# Side-chain changes in a minibinder against a HicB-like antitoxin

A helical tyrosine, offering both an aromatic face and a hydroxyl group, marks one side of the binding site on the target, a HicB-like antitoxin domain-containing protein from Alphaproteobacteria. A 78-residue minibinder was varied against this site. Every structure and every judgment of binding came from prediction rather than measurement.

Target sequence: MAIAYYPAIIERAPDGYGVFFPDVPGCTSHGSTLQQAARNAEVALNGHIKLSVEYGDEIPAPSDLDAVARDPDVDEAARILVRADLPGKQRRINVTMDESLLAEIEKVSANRSGFLAEGARMLLAARG

Starting binder: EIIKNYYIVTVNTESKLKEIEHLENSVLLKFEDGSSVPVRKSQLVPLKEKHLKSLTFNDDGSAVFPNGTRAIIIKEEQ

Folding the sequences together gives this model.
């Protein structure tokens, strides 16, 4: 696991605060106060990254906070850095597996590699 | 494969989705608890078939991934 910090923009919304990540499009969060929005942003970002891993989507690298341009269409209340736990360095491997087992995996997962890695982590944790 | 004119965003609100309001540069997701989540149109991600196949849809029109992450599907306004 690697640790990274992603800039998050907290914007004012009619009934609280919205949060988006310039580097992670499609990931949003919200809170009724700034503190709640910041806490929720960490949960949201890490959940979105887990989905990206599960589906084999690329995870963009974080920008520096001071490199994020201000958008005049955004009523920005704050900008913060949000910690994310990223997957470690990836290495492509080839494996051979029973075809019926592979079919079962495909029924429950859009990402074979992610499913196998999760299973391996669970097994490693059980043994040690 | 992308599904033309449909986008997806992940959200971490738990209230029922009430309304999706399209504004000039953003989409405002309104929830029954009175909260609103603005989503910039430049931050919208095209919906892919692989994601749609995994989603379970709720009565309020929102969806959830198998791992519990909630998502909202947004149709491009014509």
């Amino acid at each position: 696991m690697a640790i990274a910090y992603y800039p998050a923009i907290i914007e004012r919304a009619p009934d609280g605060y919205g949060v988006f990540f310039p580097d992670v499009p499609g990931c949003t969060s919200h809170g009724s106060t700034l503190q709640q929005a910041a806490r929720n942003a960490e949960v949201a970002l890490n959940g979105h990254i887990k989905l990206s891993v599960e589906y084999g989507d690329e995870i963009p690298a974080p920008s520096d906070l001071d490199a994020v341009a201000r958008d005049p269409d955004v009523d920005e209340a704050a900008r913060i850095l949000v910690r994310a736990d990223l997957p470690g360095k990836q290495r492509r491997i080839n494996v051979t597996m029973d075809e019926s087992l592979l079919a079962e995996i495909e029924k429950v997962s859009a990402n074979r590699s992610g499913f196998l890695a999760e299973g391996a982590r669970m097994l490693l944790a059980a043994r040690g | 494969e992308i599904i033309k004119n449909y986008y997806i965003v992940t959200v971490n609100t738990e209230s029922k989705l009430k309304e999706i309001e399209h504004l000039e540069n953003s989409v405002l997701l309104k929830f029954e608890d009175g909260s609103s989540v603005p989503v910039r149109k430049s931050q919208l991600v095209p919906l892919k078939e692989k994601h749609l196949k995994s989603l379970t849809f709720n009565d309020d029109g929102s969806a959830v991934f198998p791992n519990g992450t909630r998502a909202i599907i947004i149709k491009e306004e014509q």

In the starting model, the binder's first helix and F65 gathered around that tyrosine, target Y55. Binder T10, in the first strand, paired its backbone with target G26 and T28, while the fourth strand lay against target P14, F20 and H30. Each candidate was made from and compared with the parent sequence, meaning the best design up to that point. Changes always refer to the binder, and target residues are identified as such.

## The helix and the fourth strand

The S35D/S54F candidate was predicted to engage the target less strongly than the parent sequence did. D35 hydrogen-bonded to target H30 but brought a like charge near target D15. In the helix, F54 reached target V108 and S109 but gave up serine's hydrogen bond to target Y55. Either cost may have outweighed the new contacts.

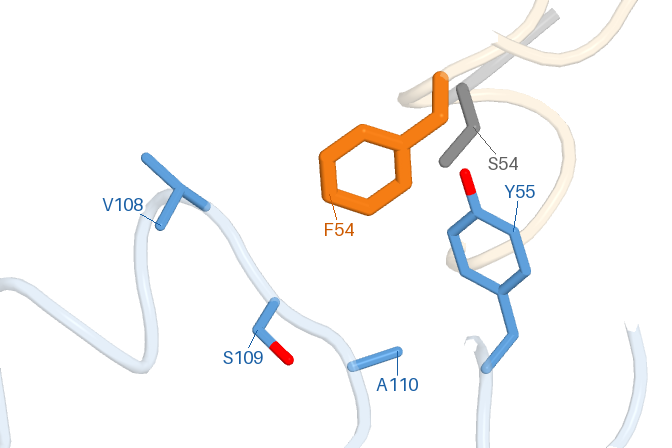
S54F near target Y55, V108 and S109, with the old side chain gray, the new one orange and target residues blue. Only one of the repeated predictions is pictured each time, with dashes for its possible hydrogen bonds; some don't hold up in repeat predictions, and the text doesn't count them.

The modelled grip of K50I/P66D was far looser. I50 still rested on target Y55 but lacked lysine's hydrogen bond to that residue's backbone and its salt bridge to target D57. Loop residue D66 found no lasting partner. The lost polar contacts were a plausible cause, although the changes were not separated.

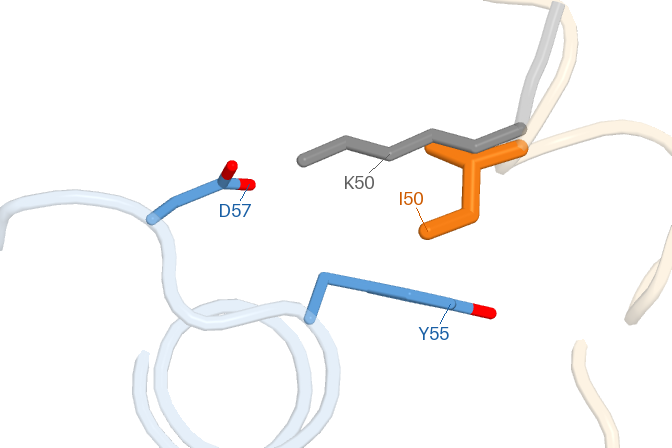
K50I beside target Y55 and D57.

After S36K/V45A, predicted affinity was about the same, and neither change was kept. K36 stayed against target P14, while its backbone hydrogen bond moved from target H30 to D15. The smaller loop residue A45 still reached target P25.

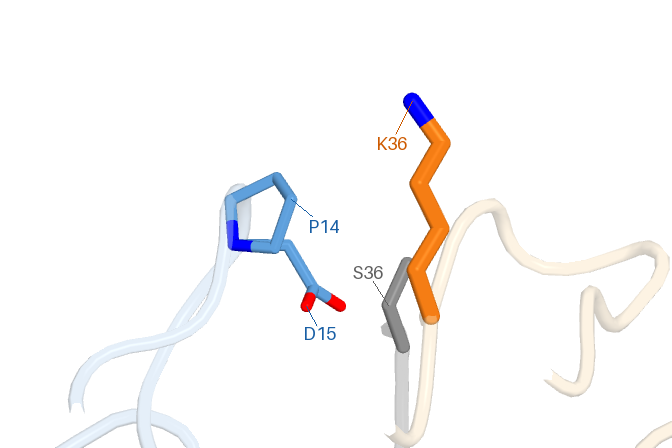
S36K beside target P14 and D15.

With S36V alone, binding was expected to be better, and this candidate became the parent sequence. V36 retained the contacts with target P14 and H30 and added a backbone hydrogen bond to target D15, although binder N12 lost its hydrogen bonds to target S29 and N40. Valine favors strand geometry and may have steadied this segment.

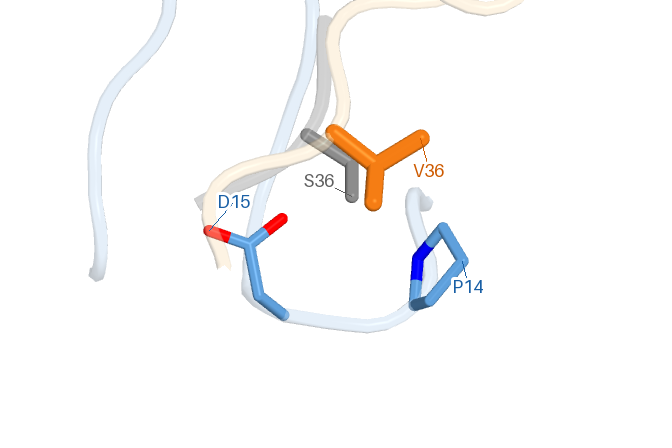
S36V beside target P14 and D15.

## The strands and adjoining loops

The T10P/F65Y candidate was predicted to engage the target far less strongly than the parent sequence. P10 touched target L51 but lost the backbone pairing with target G26 and T28, whereas Y65 preserved the packing against target L51 and Y55. Proline has no amide hydrogen to donate, making it the likelier cause.

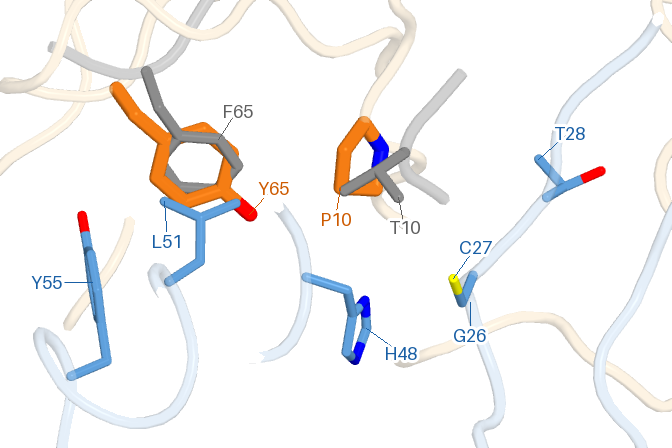
T10P/F65Y with target G26, T28, H48, L51 and Y55.

The computed grip of V36W/P66K was looser. W36 kept valine's contacts, K66 made no stable contact, and binder K48 lost a salt bridge to target D57. The contacts did not reveal which change was responsible.

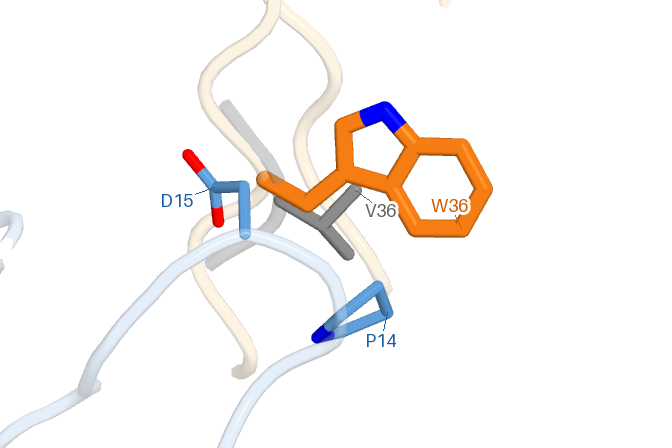
V36W beside target P14 and D15.

After N12D/K48R, predicted affinity was higher, and both loop changes were carried forward. D12 kept asparagine's hydrogen bond to the backbone of target H30 and added one to target S29. R48 lost the salt bridge to target D57 and gained nothing. This suggested that a short carboxylate suited the nearby hydrogen-bond donors, though neither change was tested alone.

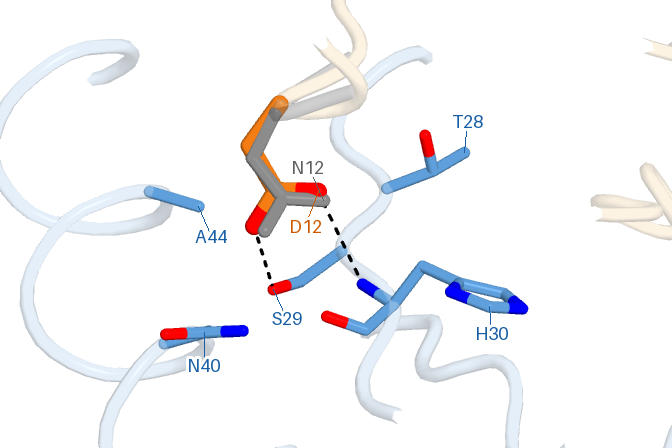
N12D near target S29, H30 and N40.

## The helical patch and the acidic flanks

With S54T/F65L, binding was expected to be comparable, and the parent sequence stood. T54 preserved the hydroxyl and its hydrogen bond to target Y55. L65 touched only target L51, but binder P66 now lay against target Y55, perhaps compensating for the missing ring.

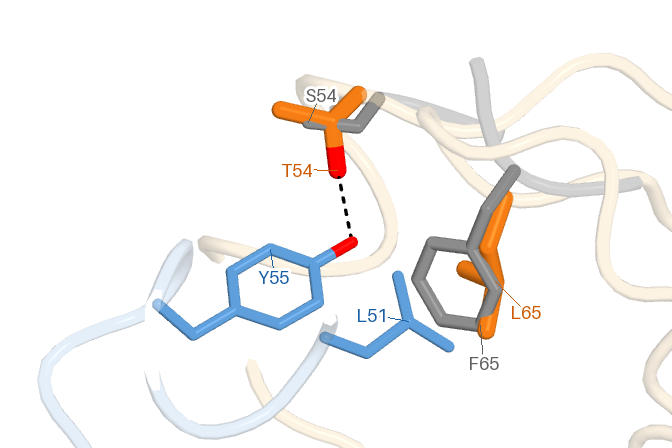
S54T/F65L with target L51 and Y55.

The R40Q/H51Y candidate was predicted to engage the target more strongly and became the parent sequence. In the fourth strand, Q40 kept contact with target V74 but gave up target F20 and a salt bridge to target E11. In the helix, Y51 retained histidine's contact with target Y55 and hydrogen bond to target D57, and also packed against that aspartate. The larger ring may have covered this patch better, but the gain belonged to the pair.

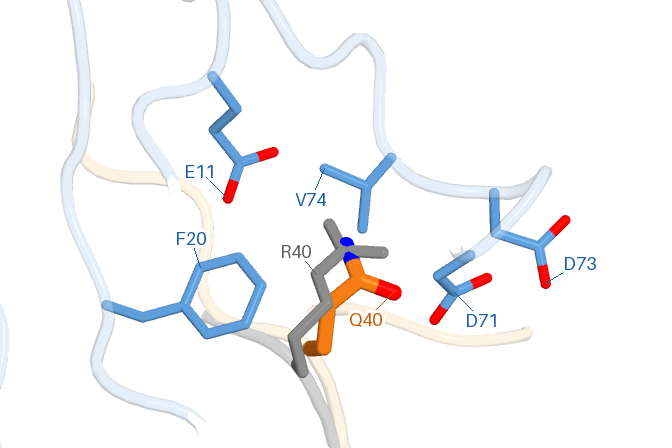
R40Q near target E11, F20 and V74.

## The first strand and its following loop

The modelled grip of D12E/Y51A was far looser. E12 lay against target A44, without the hydrogen bonds to target S29 and H30. A51 only grazed target Y55, and both its link to target D57 and binder K50's salt bridge disappeared. Two separate regions thus appeared to weaken together.

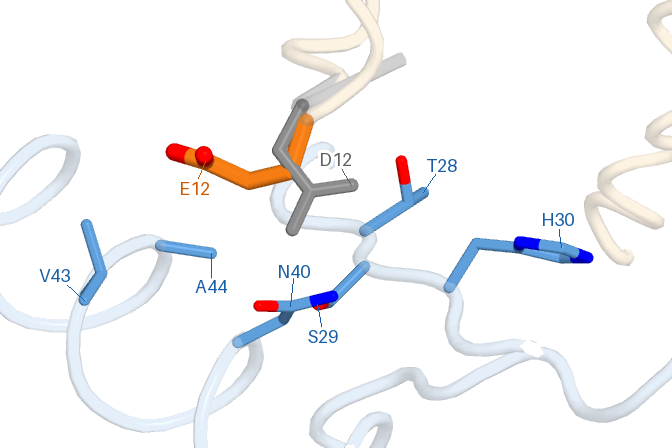
D12E near target S29, H30 and A44.

After D12P/V36S, predicted affinity was much lower. P12 still touched target S29 but could not reproduce aspartate's hydrogen bonds. S36 hydrogen-bonded to target D15 while losing valine's backbone bonds and its packing against target P14. Both changes probably contributed.

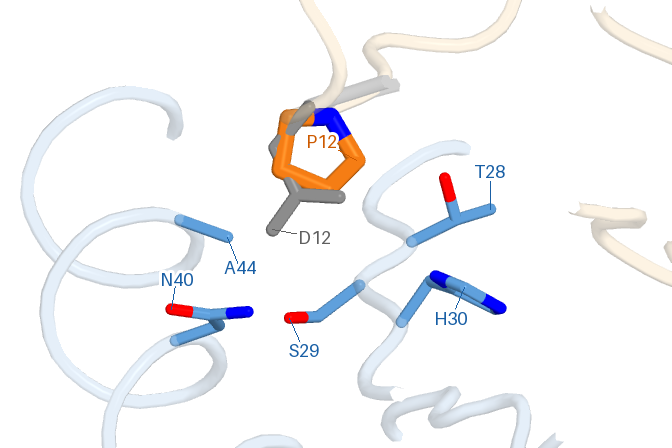
D12P near target T28, S29 and H30.

With T10S/P38Y, binding was expected to be far poorer. S10 retained all of threonine's hydrogen bonds. Y38 kept contact with target E11 but not A13, and binder V36 and V37 lost their hold on target H30. This pointed to a fourth strand disturbed by the bulky ring, without excluding a role for threonine's methyl group.

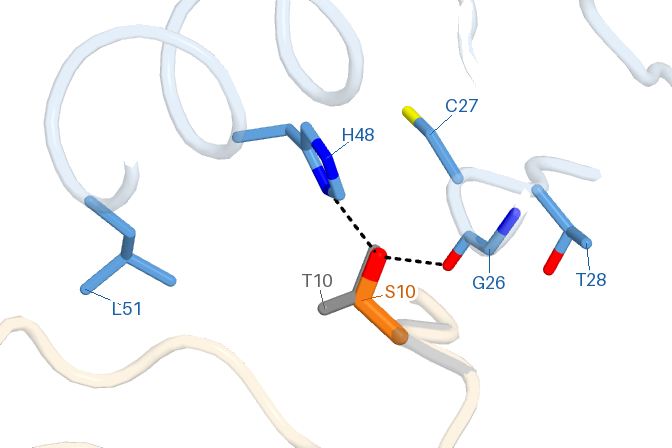
T10S with target G26, T28 and H48.

## The edges of the interface

The G34A/S35T candidate was predicted to engage the target about as strongly as the parent sequence and was not kept. A34, like glycine, only brushed target D15. T35 settled against target D15 and H30, but binder V36 lost its backbone bond to that histidine, possibly cancelling the gain.

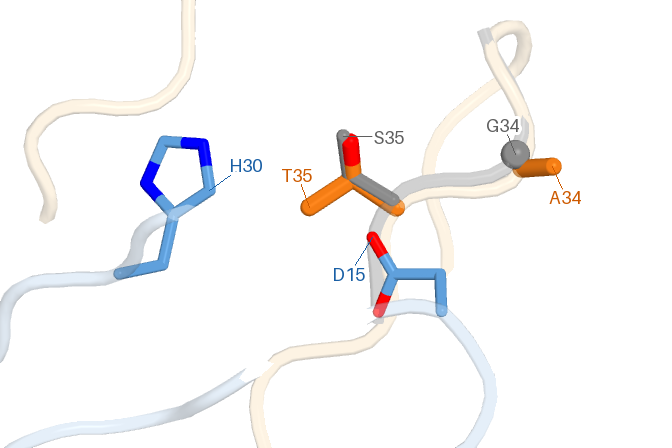
G34A/S35T beside target D15 and H30.

The computed grip of S35L/Q43R was looser. L35 leaned on target H30, while binder V36 and V37 lost their contacts with it. Loop residue R43 kept its backbone pairing with target G26 and contact with target F20 but left target P25. Either disturbance could have mattered.

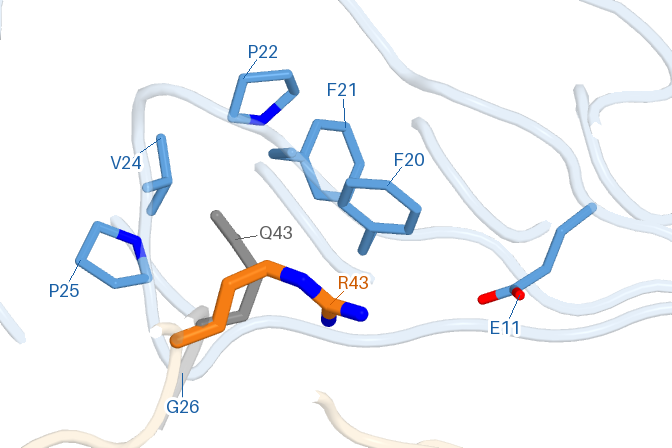
Q43R near target F20, P25 and G26.

After N67W, predicted affinity was lower. This loop asparagine had touched target L51, whereas tryptophan spread across target K50, L51, E54 and Y55. Binder T69 lost its own contact with target L51, so the large ring may have crowded an existing fit.

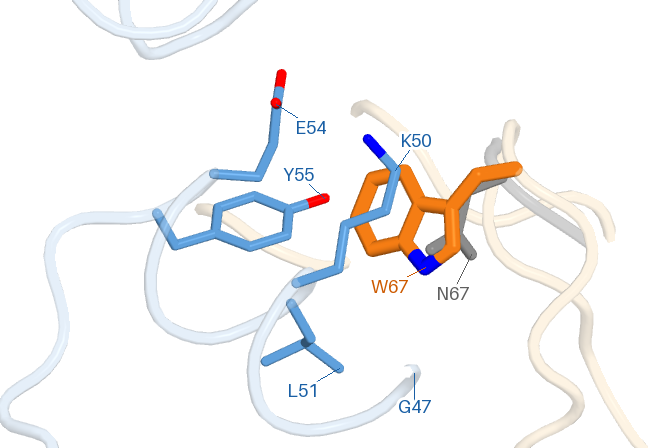
N67W against target K50, L51, E54 and Y55.

With V11L/Q43E, binding was expected to be far poorer. L11, in the first strand, made fuller contact with target T28, but neighboring D12 lost its bond to the backbone of target H30. E43 left target P25 and added negative charge to an already acidic site. A shifted loop and repulsion were both plausible explanations.

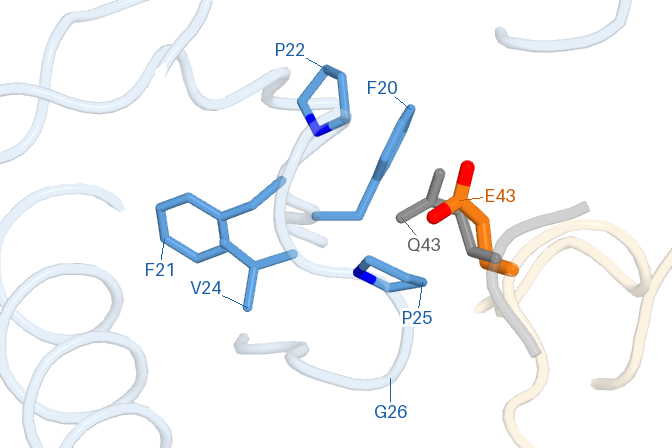
Q43E near target F20, P25 and G26.

## The contact loops and the helix

The D12K candidate was predicted to engage the target far less strongly than the parent sequence. K12 stretched along target S29, N40 and V43 and paired its backbone with target T28, but the hydrogen bonds to target S29 and H30 vanished. A long cationic side chain apparently could not replace a short hydrogen-bond acceptor.

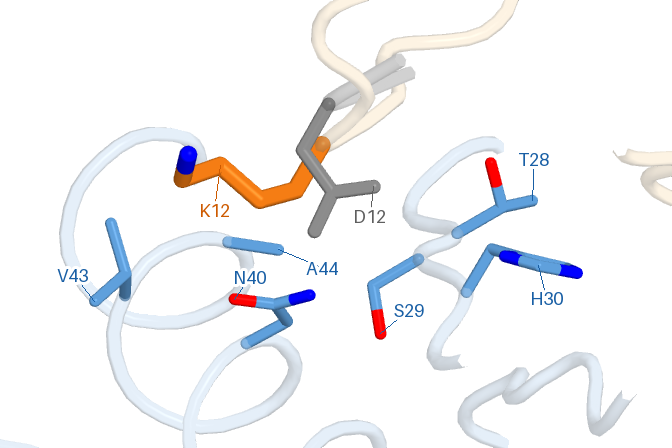
D12K near target T28, S29, N40 and V43.

The modelled grip of D12E alone was looser. Glutamate again traded the bonds to target S29 and H30 for contact with target A44. Because charge was unchanged, side-chain length appeared to matter. The loss was milder than with D12E/Y51A, implying that removing the tyrosine had carried its own cost.

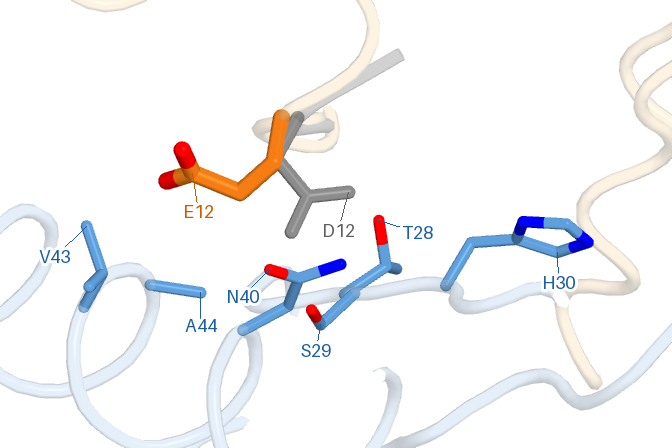
D12E near target S29, H30 and A44.

After V45I/Y51H, predicted affinity was lower. I45 added contact with target G26 to that with target P25, while binder Q43 lost touch with the proline. H51 stayed against target Y55 but no longer engaged target D57. This was consistent with a preference for tyrosine, although I45 may have shared responsibility.

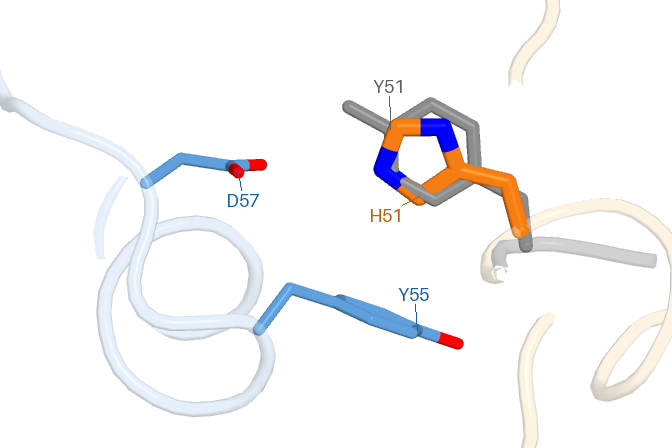
Y51H beside target Y55 and D57.

## The interface as a whole

The best design was the R40Q/H51Y candidate, which carried N12D/S36V/R40Q/K48R/H51Y relative to the start. Its predicted binding was far better than the starting binder's, and its interface was modelled with confidence.

Final binder: EIIKNYYIVTVDTESKLKEIEHLENSVLLKFEDGSVVPVQKSQLVPLREKYLKSLTFNDDGSAVFPNGTRAIIIKEEQ

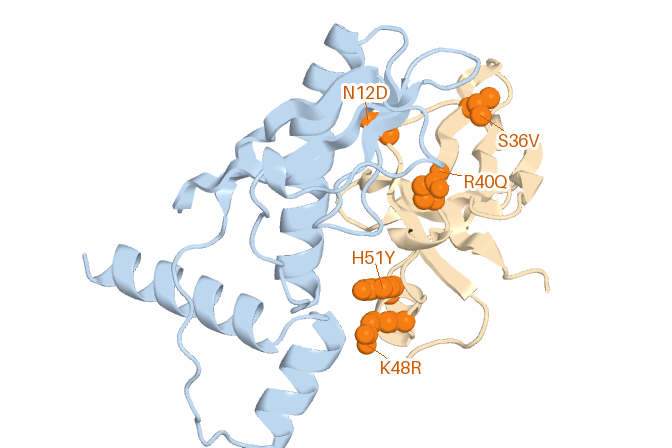
The final complex, with the target pale blue, the binder pale orange and side chains that differ from the start as orange spheres.

The predictions favored a binder that paired a strand with target G26 and T28, using threonine at position 10, which also hydrogen-bonded to target H48. At position 12 they favored aspartate, whose short carboxylate met target S29 and the backbone of target H30. Position 36 did best with a compact valine beside target P14. At target Y55 and D57, the favored arrangement was lysine at 50 for the salt bridge and tyrosine at 51 for both packing and hydrogen bonding. A small hydroxyl side chain at 54 and a hydrophobic one at 65, against target L51, completed that patch, although the evidence there came from paired changes. Q40 and R48 were retained without evidence of individual benefit.

The predictions disfavored longer side chains of either charge at 12 and tryptophan at 67. Within paired changes, they also disfavored proline at 10 or 12, large aromatics at 36, 38 or 54, charge at 43, an acid beside target D15, and removal of K50 or Y51. Overall, they favored preserving well-placed hydrogen bonds over adding bulk to touch more of the target.